# Reading an antibody interface on a helix-turn-helix regulator

The target is a helix-turn-helix transcriptional regulator from Paracoccaceae, possibly one domain of a longer protein. The site spans several helices and their connecting loops, and the binder is an antibody Fv.

Target sequence: MSQKTSELFASMGARLAITRNEIGLSQAGMAEALGVSHRAYHSYEKGQRGLPVETLVALHDRFQVDLMWILLGNRSARVEHDLKALEEFEVALDTYLAKQGIKLKTEKRGAIAARWYRSFLQGKPIEMDDVHTWIELLTE

Starting design: VH: EVQLVESGAEVKKPGSSVKVSCKASGGSLGDSSITWVRQAPGQGLEWVGGFYFALRRGNYAQKFQGRVTITADESTSTAYMELTSLTSEDTAVYYCARDDFDDDTPLDPWGQGTLVTVSS VL: DIQLTQSPSSLSASVGDRVTITCQASQDTDKSLNWYQQKPGKAPNLLIYDTDKLQTGVPSRFRGSGSGTDFTFTISSLQPEDIATYYCQQNFRSPLTFGQGTRLEIK

The predicted pose of the binder on its target:
Amino acid sequence: MSQKTSELFASMGARLAITRNEIGLSQAGMAEALGVSHRAYHSYEKGQRGLPVETLVALHDRFQVDLMWILLGNRSARVEHDLKALEEFEVALDTYLAKQGIKLKTEKRGAIAARWYRSFLQGKPIEMDDVHTWIELLTE
Amino acid sequence: EVQLVESGAEVKKPGSSVKVSCKASGGSLGDSSITWVRQAPGQGLEWVGGFYFALRRGNYAQKFQGRVTITADESTSTAYMELTSLTSEDTAVYYCARDDFDDDTPLDPWGQGTLVTVSS
Amino acid sequence: DIQLTQSPSSLSASVGDRVTITCQASQDTDKSLNWYQQKPGKAPNLLIYDTDKLQTGVPSRFRGSGSGTDFTFTISSLQPEDIATYYCQQNFRSPLTFGQGTRLEIK
Repeated sequence: MSQKTSELFASMGARLAITRNEIGLSQAGMAEALGVSHRAYHSYEKGQRGLPVETLVALHDRFQVDLMWILLGNRSARVEHDLKALEEFEVALDTYLAKQGIKLKTEKRGAIAARWYRSFLQGKPIEMDDVHTWIELLTE
Repeated sequence: EVQLVESGAEVKKPGSSVKVSCKASGGSLGDSSITWVRQAPGQGLEWVGGFYFALRRGNYAQKFQGRVTITADESTSTAYMELTSLTSEDTAVYYCARDDFDDDTPLDPWGQGTLVTVSS
Repeated sequence: DIQLTQSPSSLSASVGDRVTITCQASQDTDKSLNWYQQKPGKAPNLLIYDTDKLQTGVPSRFRGSGSGTDFTFTISSLQPEDIATYYCQQNFRSPLTFGQGTRLEIK
């Protein structure tokens, strides 16, 4: 194994350990959650070999871990920003609906949130005035 | 160097229980397990279960679930495997083996084995 | 459970021969596949771990290779003291499992 490959696996193992501690699991607990033996998991954190693709997928599926952090060391501040922005949008939408006495069907509320989120991902979120207009068009 | 010493051979009647010990010497238990593997006469190796010291918990093969209990006494560095409701099919040599997760090598060392004979 | 199938189940060879034993897993084991030697009346002894890594003190005539589901164990030049049963063992997923064993005899 080349020196560069060893350094990559060591870095990934260290970030895996950081991520595990953030989740609040022991190495044994994480091994069980990922469906690998305890020894296999310890090997990954020690950087003795790389995580198998199936194990990386399990890590993402079970814990919503940012795999770019594990693989490349890129911790995305965008995830926290996105969650904060989504929370603020949901509060603003609920406040408007309550103030206006509007009751939306569950599927229509979901459609509004999805449309707002798509616009947010594209870097130009729909303004709340436009959201309010769309709500008025959906209600009788 | 860690060495594992198991308790002596046992002759048991069907329906009884056996408790085999495995004493570790020469090292710390740390982040490790003591695993039990059995071998019936002329047969291959079969995993029974293990005790994980970091979790203070046993884990067992489904075949033995409900009949086997693996425990440990950290103060004496001794693990115990108890198997209940014995039948002649449980006649085997029972090995313990250690897996030190901080070490590169798995299931090393092994105990010398404990012969358990179940006969009427 | 991951089942391990060794081939052949037994073989006879002469001193100096190259001996090859294969181990096929029913599911991916990554590289978490080990090889043990067991001499009559004794506990198994670790020879090779993590597919191809030689345990300290094991002669270099022993080698392992493979990945995933297909693994090979080789003795490059058989010696009289190599009479034993050889087992593969996976520790990628619980429960840990062993191959059925390969009995090696000297002709």

Numbering runs sequentially along each chain. Binder residues carry VH or VL, while unprefixed residues belong to the target. Every structure and binding outcome here is a prediction from modeled complexes, and nothing has been measured.

At the start, CDR-H3 gathers around R39, and CDR-H2 lies against A28, E32 and H38. The VL loops reach G35 through S37, along with Y44, R49, P52 and E54.

## The loops around H38 and R39

If VH D31R + VH D99Y is made, the binder is predicted to bind far worse. VH D31 originally hydrogen bonds to H42, and VH D99 forms a salt bridge with R39. The variant has no reliable pose, but removing two acids and adding an arginine plausibly suits this basic patch poorly.

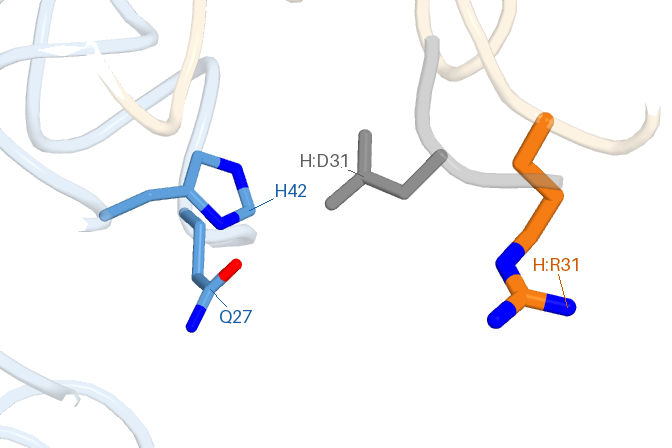
VH D31R near Q27 and H42, with the variant laid onto the earlier pose, the old side chain gray, the new one orange and target residues blue. Dashes in these pictures mark polar contacts in a single prediction; a bond that most other predictions lack is treated as absent in the text.

The VH Y52L + VH D102T variant is expected to bind more weakly than the working design, still the starting sequence. VH Y52 rests against H38, and VH D102 hydrogen bonds to K46 through the backbone. The new arrangement is uncertain, though leucine may be a poor substitute for a flat ring against histidine.

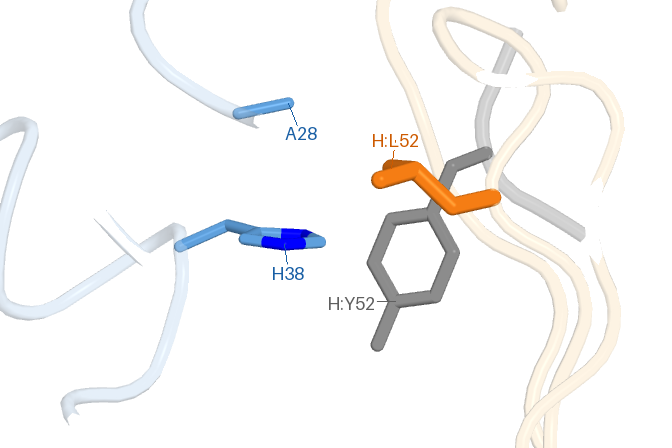
VH Y52L beside A28 and H38.

With VH F101L + VL D30S, the modeled binder holds the target far more loosely. VH F101 normally lies across H38, R39 and H42, while VL D30 touches P52, hydrogen bonds to Y44 and pairs with R49. Both side chains shrink, and without a dependable pose the cost cannot be assigned to either.

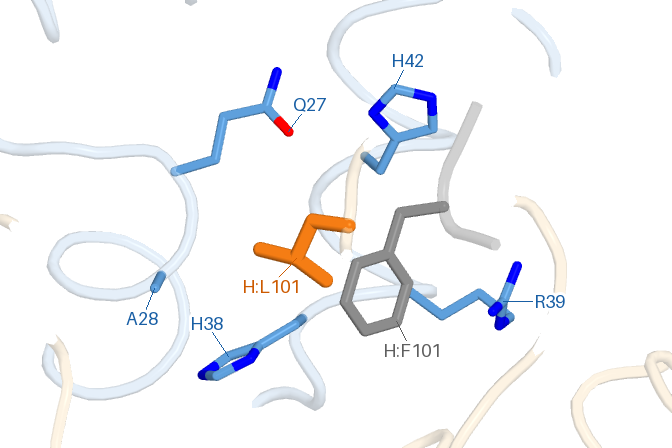
VH F101L beside H38, R39 and H42.

Predicted binding after VL K31W + VL F92T is weaker. VL K31 only grazes R49, but VL F92 covers V36 and P52 and makes a backbone-to-backbone hydrogen bond with S37. The variant cannot be placed with confidence. Threonine may leave that nonpolar patch uncovered, or tryptophan may be too bulky.

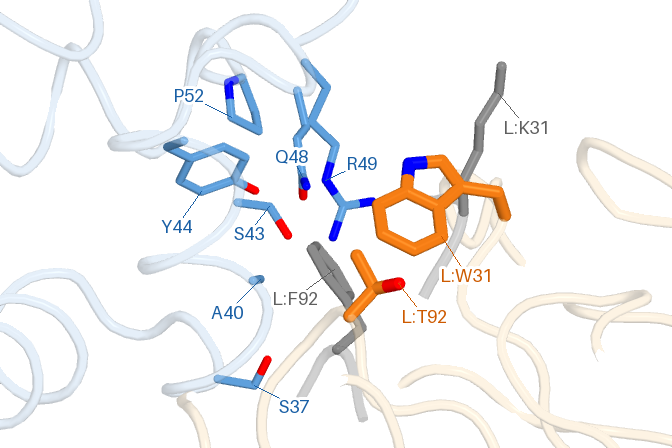
VL F92T and VL K31W near S37, R49 and P52.

## CDR-H2 and the surface around A28

The VH L55H + VH D99N edits bring a steep predicted decline. VH L55 sits against A28 and H38 beforehand, and no clear pose emerges afterward. Asparagine keeps roughly the shape of VH D99 but cannot form its salt bridge, which again points to charge at R39, although the histidine could also contribute.

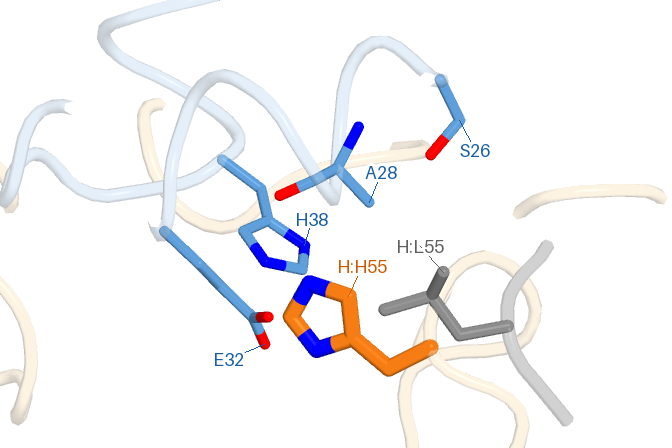
VH L55H near A28 and H38, with the variant laid onto the earlier pose.

If VH L55D + VL S94L is made, the binder is predicted to bind better, and this variant becomes the working design. VH D55 trades leucine's contacts for packing and a hydrogen bond with S26, whose hydroxyl is a natural partner for a carboxylate. VL L94 reaches S37, where the serine had no lasting contact.

Nearby, VH Y52 and VH R57 settle against A28, and VL D30 gains a backbone hydrogen bond to R49. These gains appear to outweigh the loss of the VH D31 bond to H42 and the links from VH D102 and VH D104 to K46.

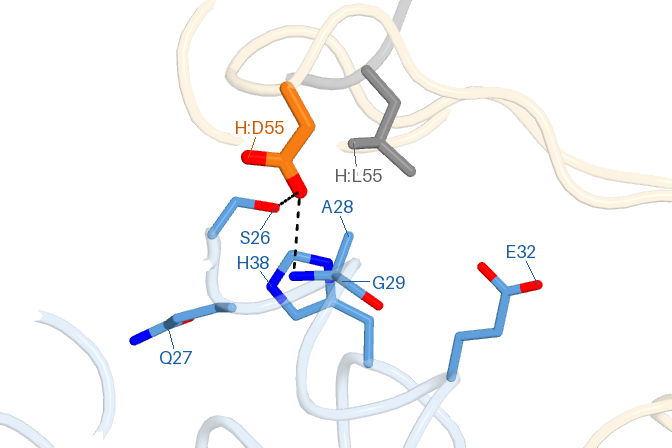
VH L55D near S26, A28 and H38.

## CDR-H3 over R39

Against this new working design, VH F101W + VH P106I is expected to bind much more weakly. VH F101 covers H38, R39 and H42, and VH P106 leans on R39. The model offers no trustworthy replacement pose. A larger ring could crowd the site, and losing proline could loosen the loop.

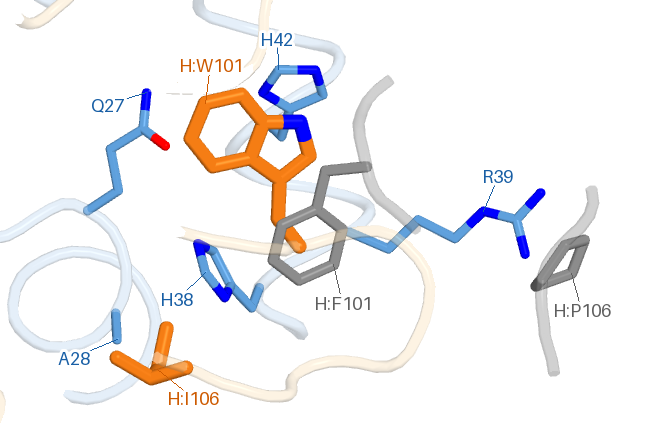
VH F101W and VH P106I around H38, R39 and H42.

## The edges at S26 and R49

With VH D55Q + VL D50N, the predicted grip is far looser. In the working design, VH D55 bonds to S26 and VL D50 forms a salt bridge with R49. Both acids become neutral amides, which can still hydrogen bond but cannot pair charges. The pose is unresolved, so their separate effects are unknown.

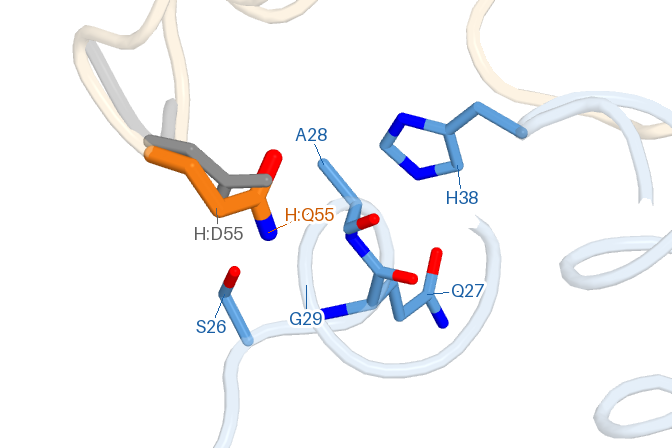
VH D55Q near S26 and A28, with the variant laid onto the earlier pose.

Computed binding after VH D55I + VL K31Y is weaker. VH I55 touches A28 but gives up S26, while VL Y31 turns a glancing contact with R49 into a backbone hydrogen bond. VH D104 picks up bonds to K46 and Q48. However, VH Y52 and VH R57 leave A28, and VL D30 loses its backbone bond to R49. Much of the earlier rearrangement reverses, suggesting that VH D55 helps seat CDR-H2.

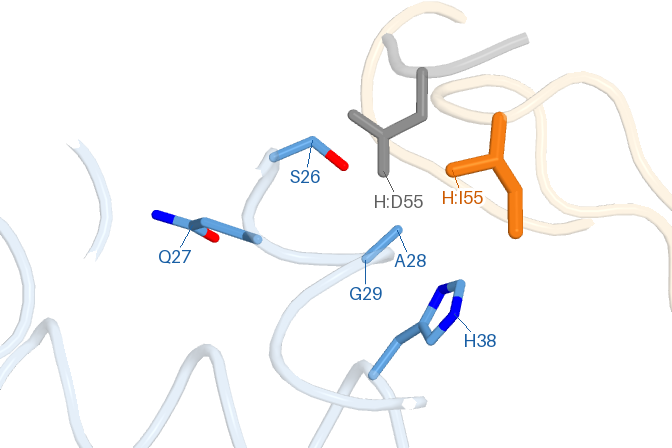
VH D55I near S26 and A28.

Making VH R57K + VL L94P leads to a predicted decline. VH R57 touches A28 and pairs with E32, whereas lysine finds no stable partner despite carrying the same charge. VL P94 meets A28 instead of S37, and the pose shifts.

VH D55 now bonds to the Q27 backbone in place of S26, and VL F92 gains contacts with S37 and H38. Meanwhile, VH Y52 stops packing against A28, as does VH D99 against R39. Arginine's broader tip may matter, but so may proline's constraint on CDR-L3.

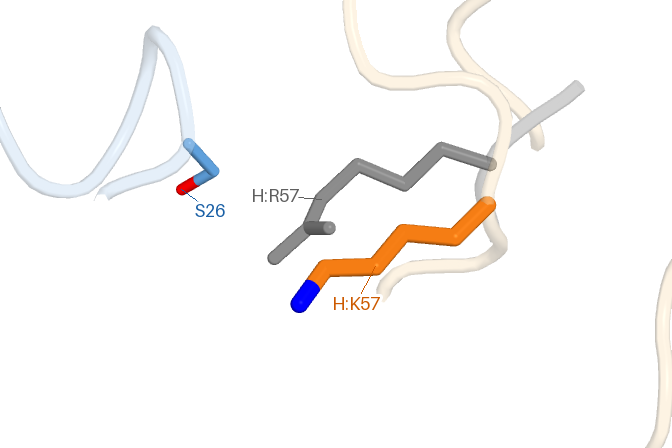
VH R57K with target S26, showing the old binder laid onto the new pose.

## CDR-L3 along S37

If VH T105L + VL N91G is made, the binder is predicted to bind about equally well, and the working design stands. VH L105 keeps the backbone hydrogen bond to R39, and VL G91 keeps the one to S37. Asparagine's additional bond to S37 disappears, as does the VH D103 backbone bond to R39. Both edited positions seem to work mainly through the backbone.

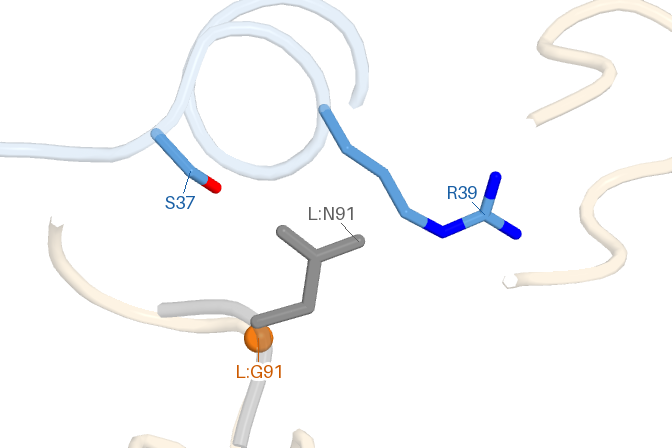
VL N91G beside S37 and R39.

The VH Y52F + VL N91F variant is also expected to roughly match the working design, and is not kept. VH F52 retains H38 but loses A28, while VH D55 and VH R57 lose their packing on S26 and A28, respectively. VL F91 preserves the backbone bond to S37 and replaces asparagine's other hydrogen bond with packing against S37 and R39. The gains and losses may cancel.

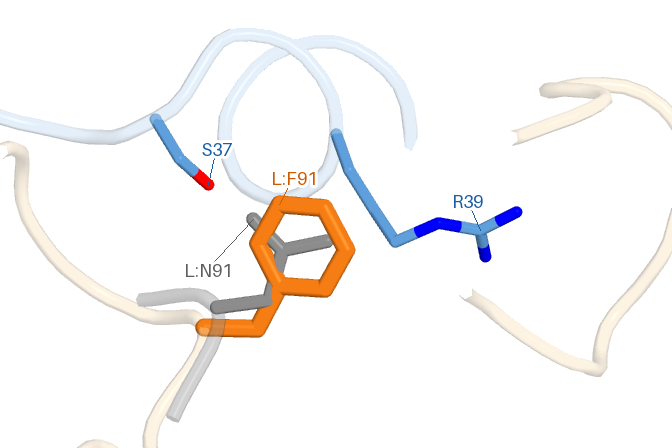
VL N91F beside S37 and R39.

## The VL loops around P52 and E54

With VH D99Y + VL R93Y, modeled binding is far looser. Tyrosine cannot reproduce either the VH D99 salt bridge to R39 or the VL R93 salt bridge to E54. VL R93 also normally bonds to the G35 backbone. No convincing pose results, but every variant that replaces VH D99 fares very poorly, albeit always alongside another edit.

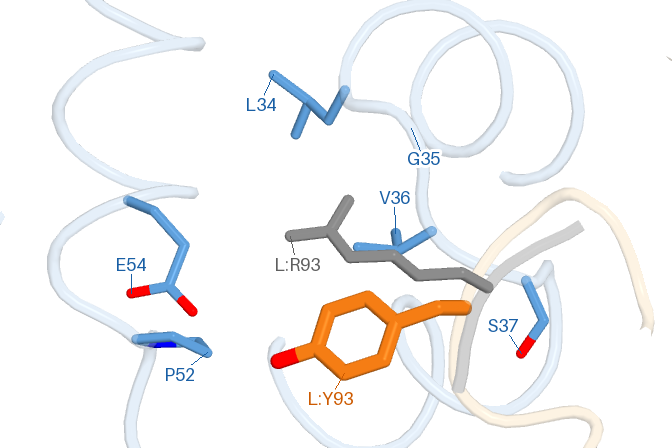
VL R93Y near G35 and E54.

Predicted binding after VL N91D + VL F92Y is stronger, and both edits enter the working design. VL D91 keeps only the backbone bond to S37. VL Y92 preserves phenylalanine's packing on V36 and P52 and its backbone bond to S37, while adding a hydrogen bond to E54. The hydroxyl is an appealing explanation, though an extra acid near R39 could also help.

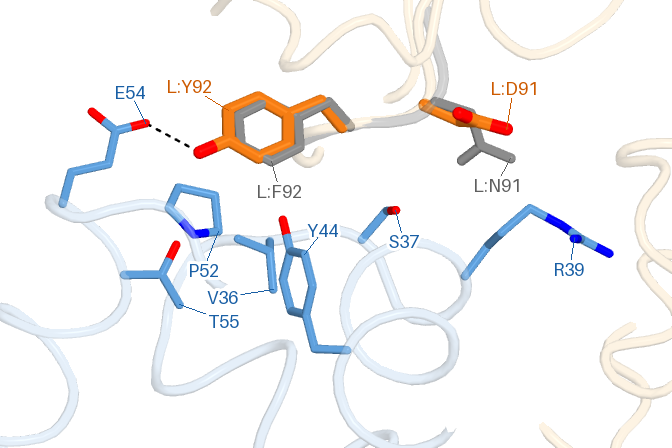
VL F92Y and VL N91D near S37, R39, P52 and E54.

The VH A54S + VL D30L edits give a predicted improvement and are carried forward. VH S54 hydrogen bonds to the A28 backbone, where alanine had no steady contact. VL L30 gives up aspartate's bonds to Y44 and R49 and rests on P52, a suitably nonpolar partner. VH N59 also gains packing and a hydrogen bond with E32.

There are apparent costs: VH D55 approaches the like-charged E32, VH D99 packs less against R39, and the backbone bonds from VH F101 to H42 and VH D104 to R39 disappear. The contacts alone do not settle why the balance is favorable.

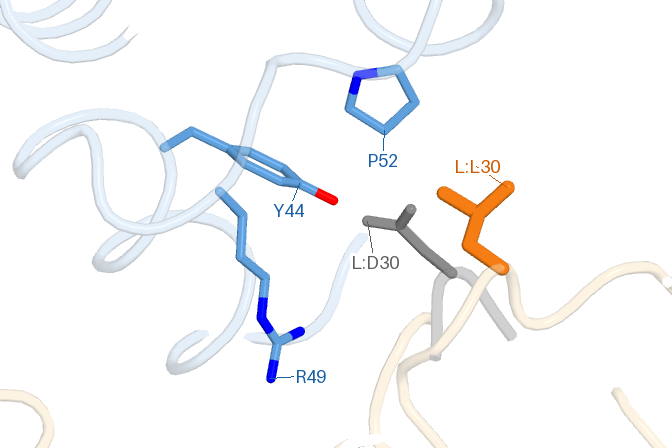
VL D30L near Y44, R49 and P52.

## The whole interface

The best design overall carries VH A54S + VH L55D + VL D30L + VL N91D + VL F92Y + VL S94L. It is predicted to bind far better than the start, with moderate confidence in the modeled interface.

Final design: VH: EVQLVESGAEVKKPGSSVKVSCKASGGSLGDSSITWVRQAPGQGLEWVGGFYFSDRRGNYAQKFQGRVTITADESTSTAYMELTSLTSEDTAVYYCARDDFDDDTPLDPWGQGTLVTVSS VL: DIQLTQSPSSLSASVGDRVTITCQASQDTLKSLNWYQQKPGKAPNLLIYDTDKLQTGVPSRFRGSGSGTDFTFTISSLQPEDIATYYCQQDYRLPLTFGQGTRLEIK

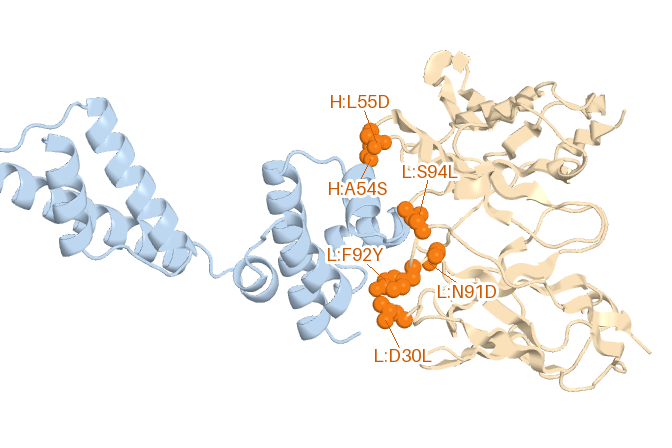
The final complex, with the target pale blue, the binder pale orange and side chains that differ from the start shown as orange spheres.

Because the edits come in pairs, preferences at single positions remain inferences. At the center, the predictions favor an acid at VH 99 facing R39, phenylalanine at VH 101 across H38, R39 and H42, and proline at VH 106 within a loop that offers R39 backbone hydrogen bonds. In CDR-H2, they favor an aromatic ring at VH 52 against H38, serine at VH 54 for the A28 backbone and aspartate at VH 55 for S26.

On VL, they favor tyrosine at 92 to cover P52 and reach E54, arginine at 93 for G35 and E54, and aspartate at 50 for R49. Leucines at VL 30 and VL 94 supply packing around P52 and S37. VL 91 and VH 105 appear more tolerant, provided their backbone bonds survive.

The predictions argue against neutralizing VH D99, VL D50 or VL R93, resizing VH F101, shrinking the ring at VL 92, placing large aromatics at VL 31, or combining lysine at VH 57 with proline at VL 94.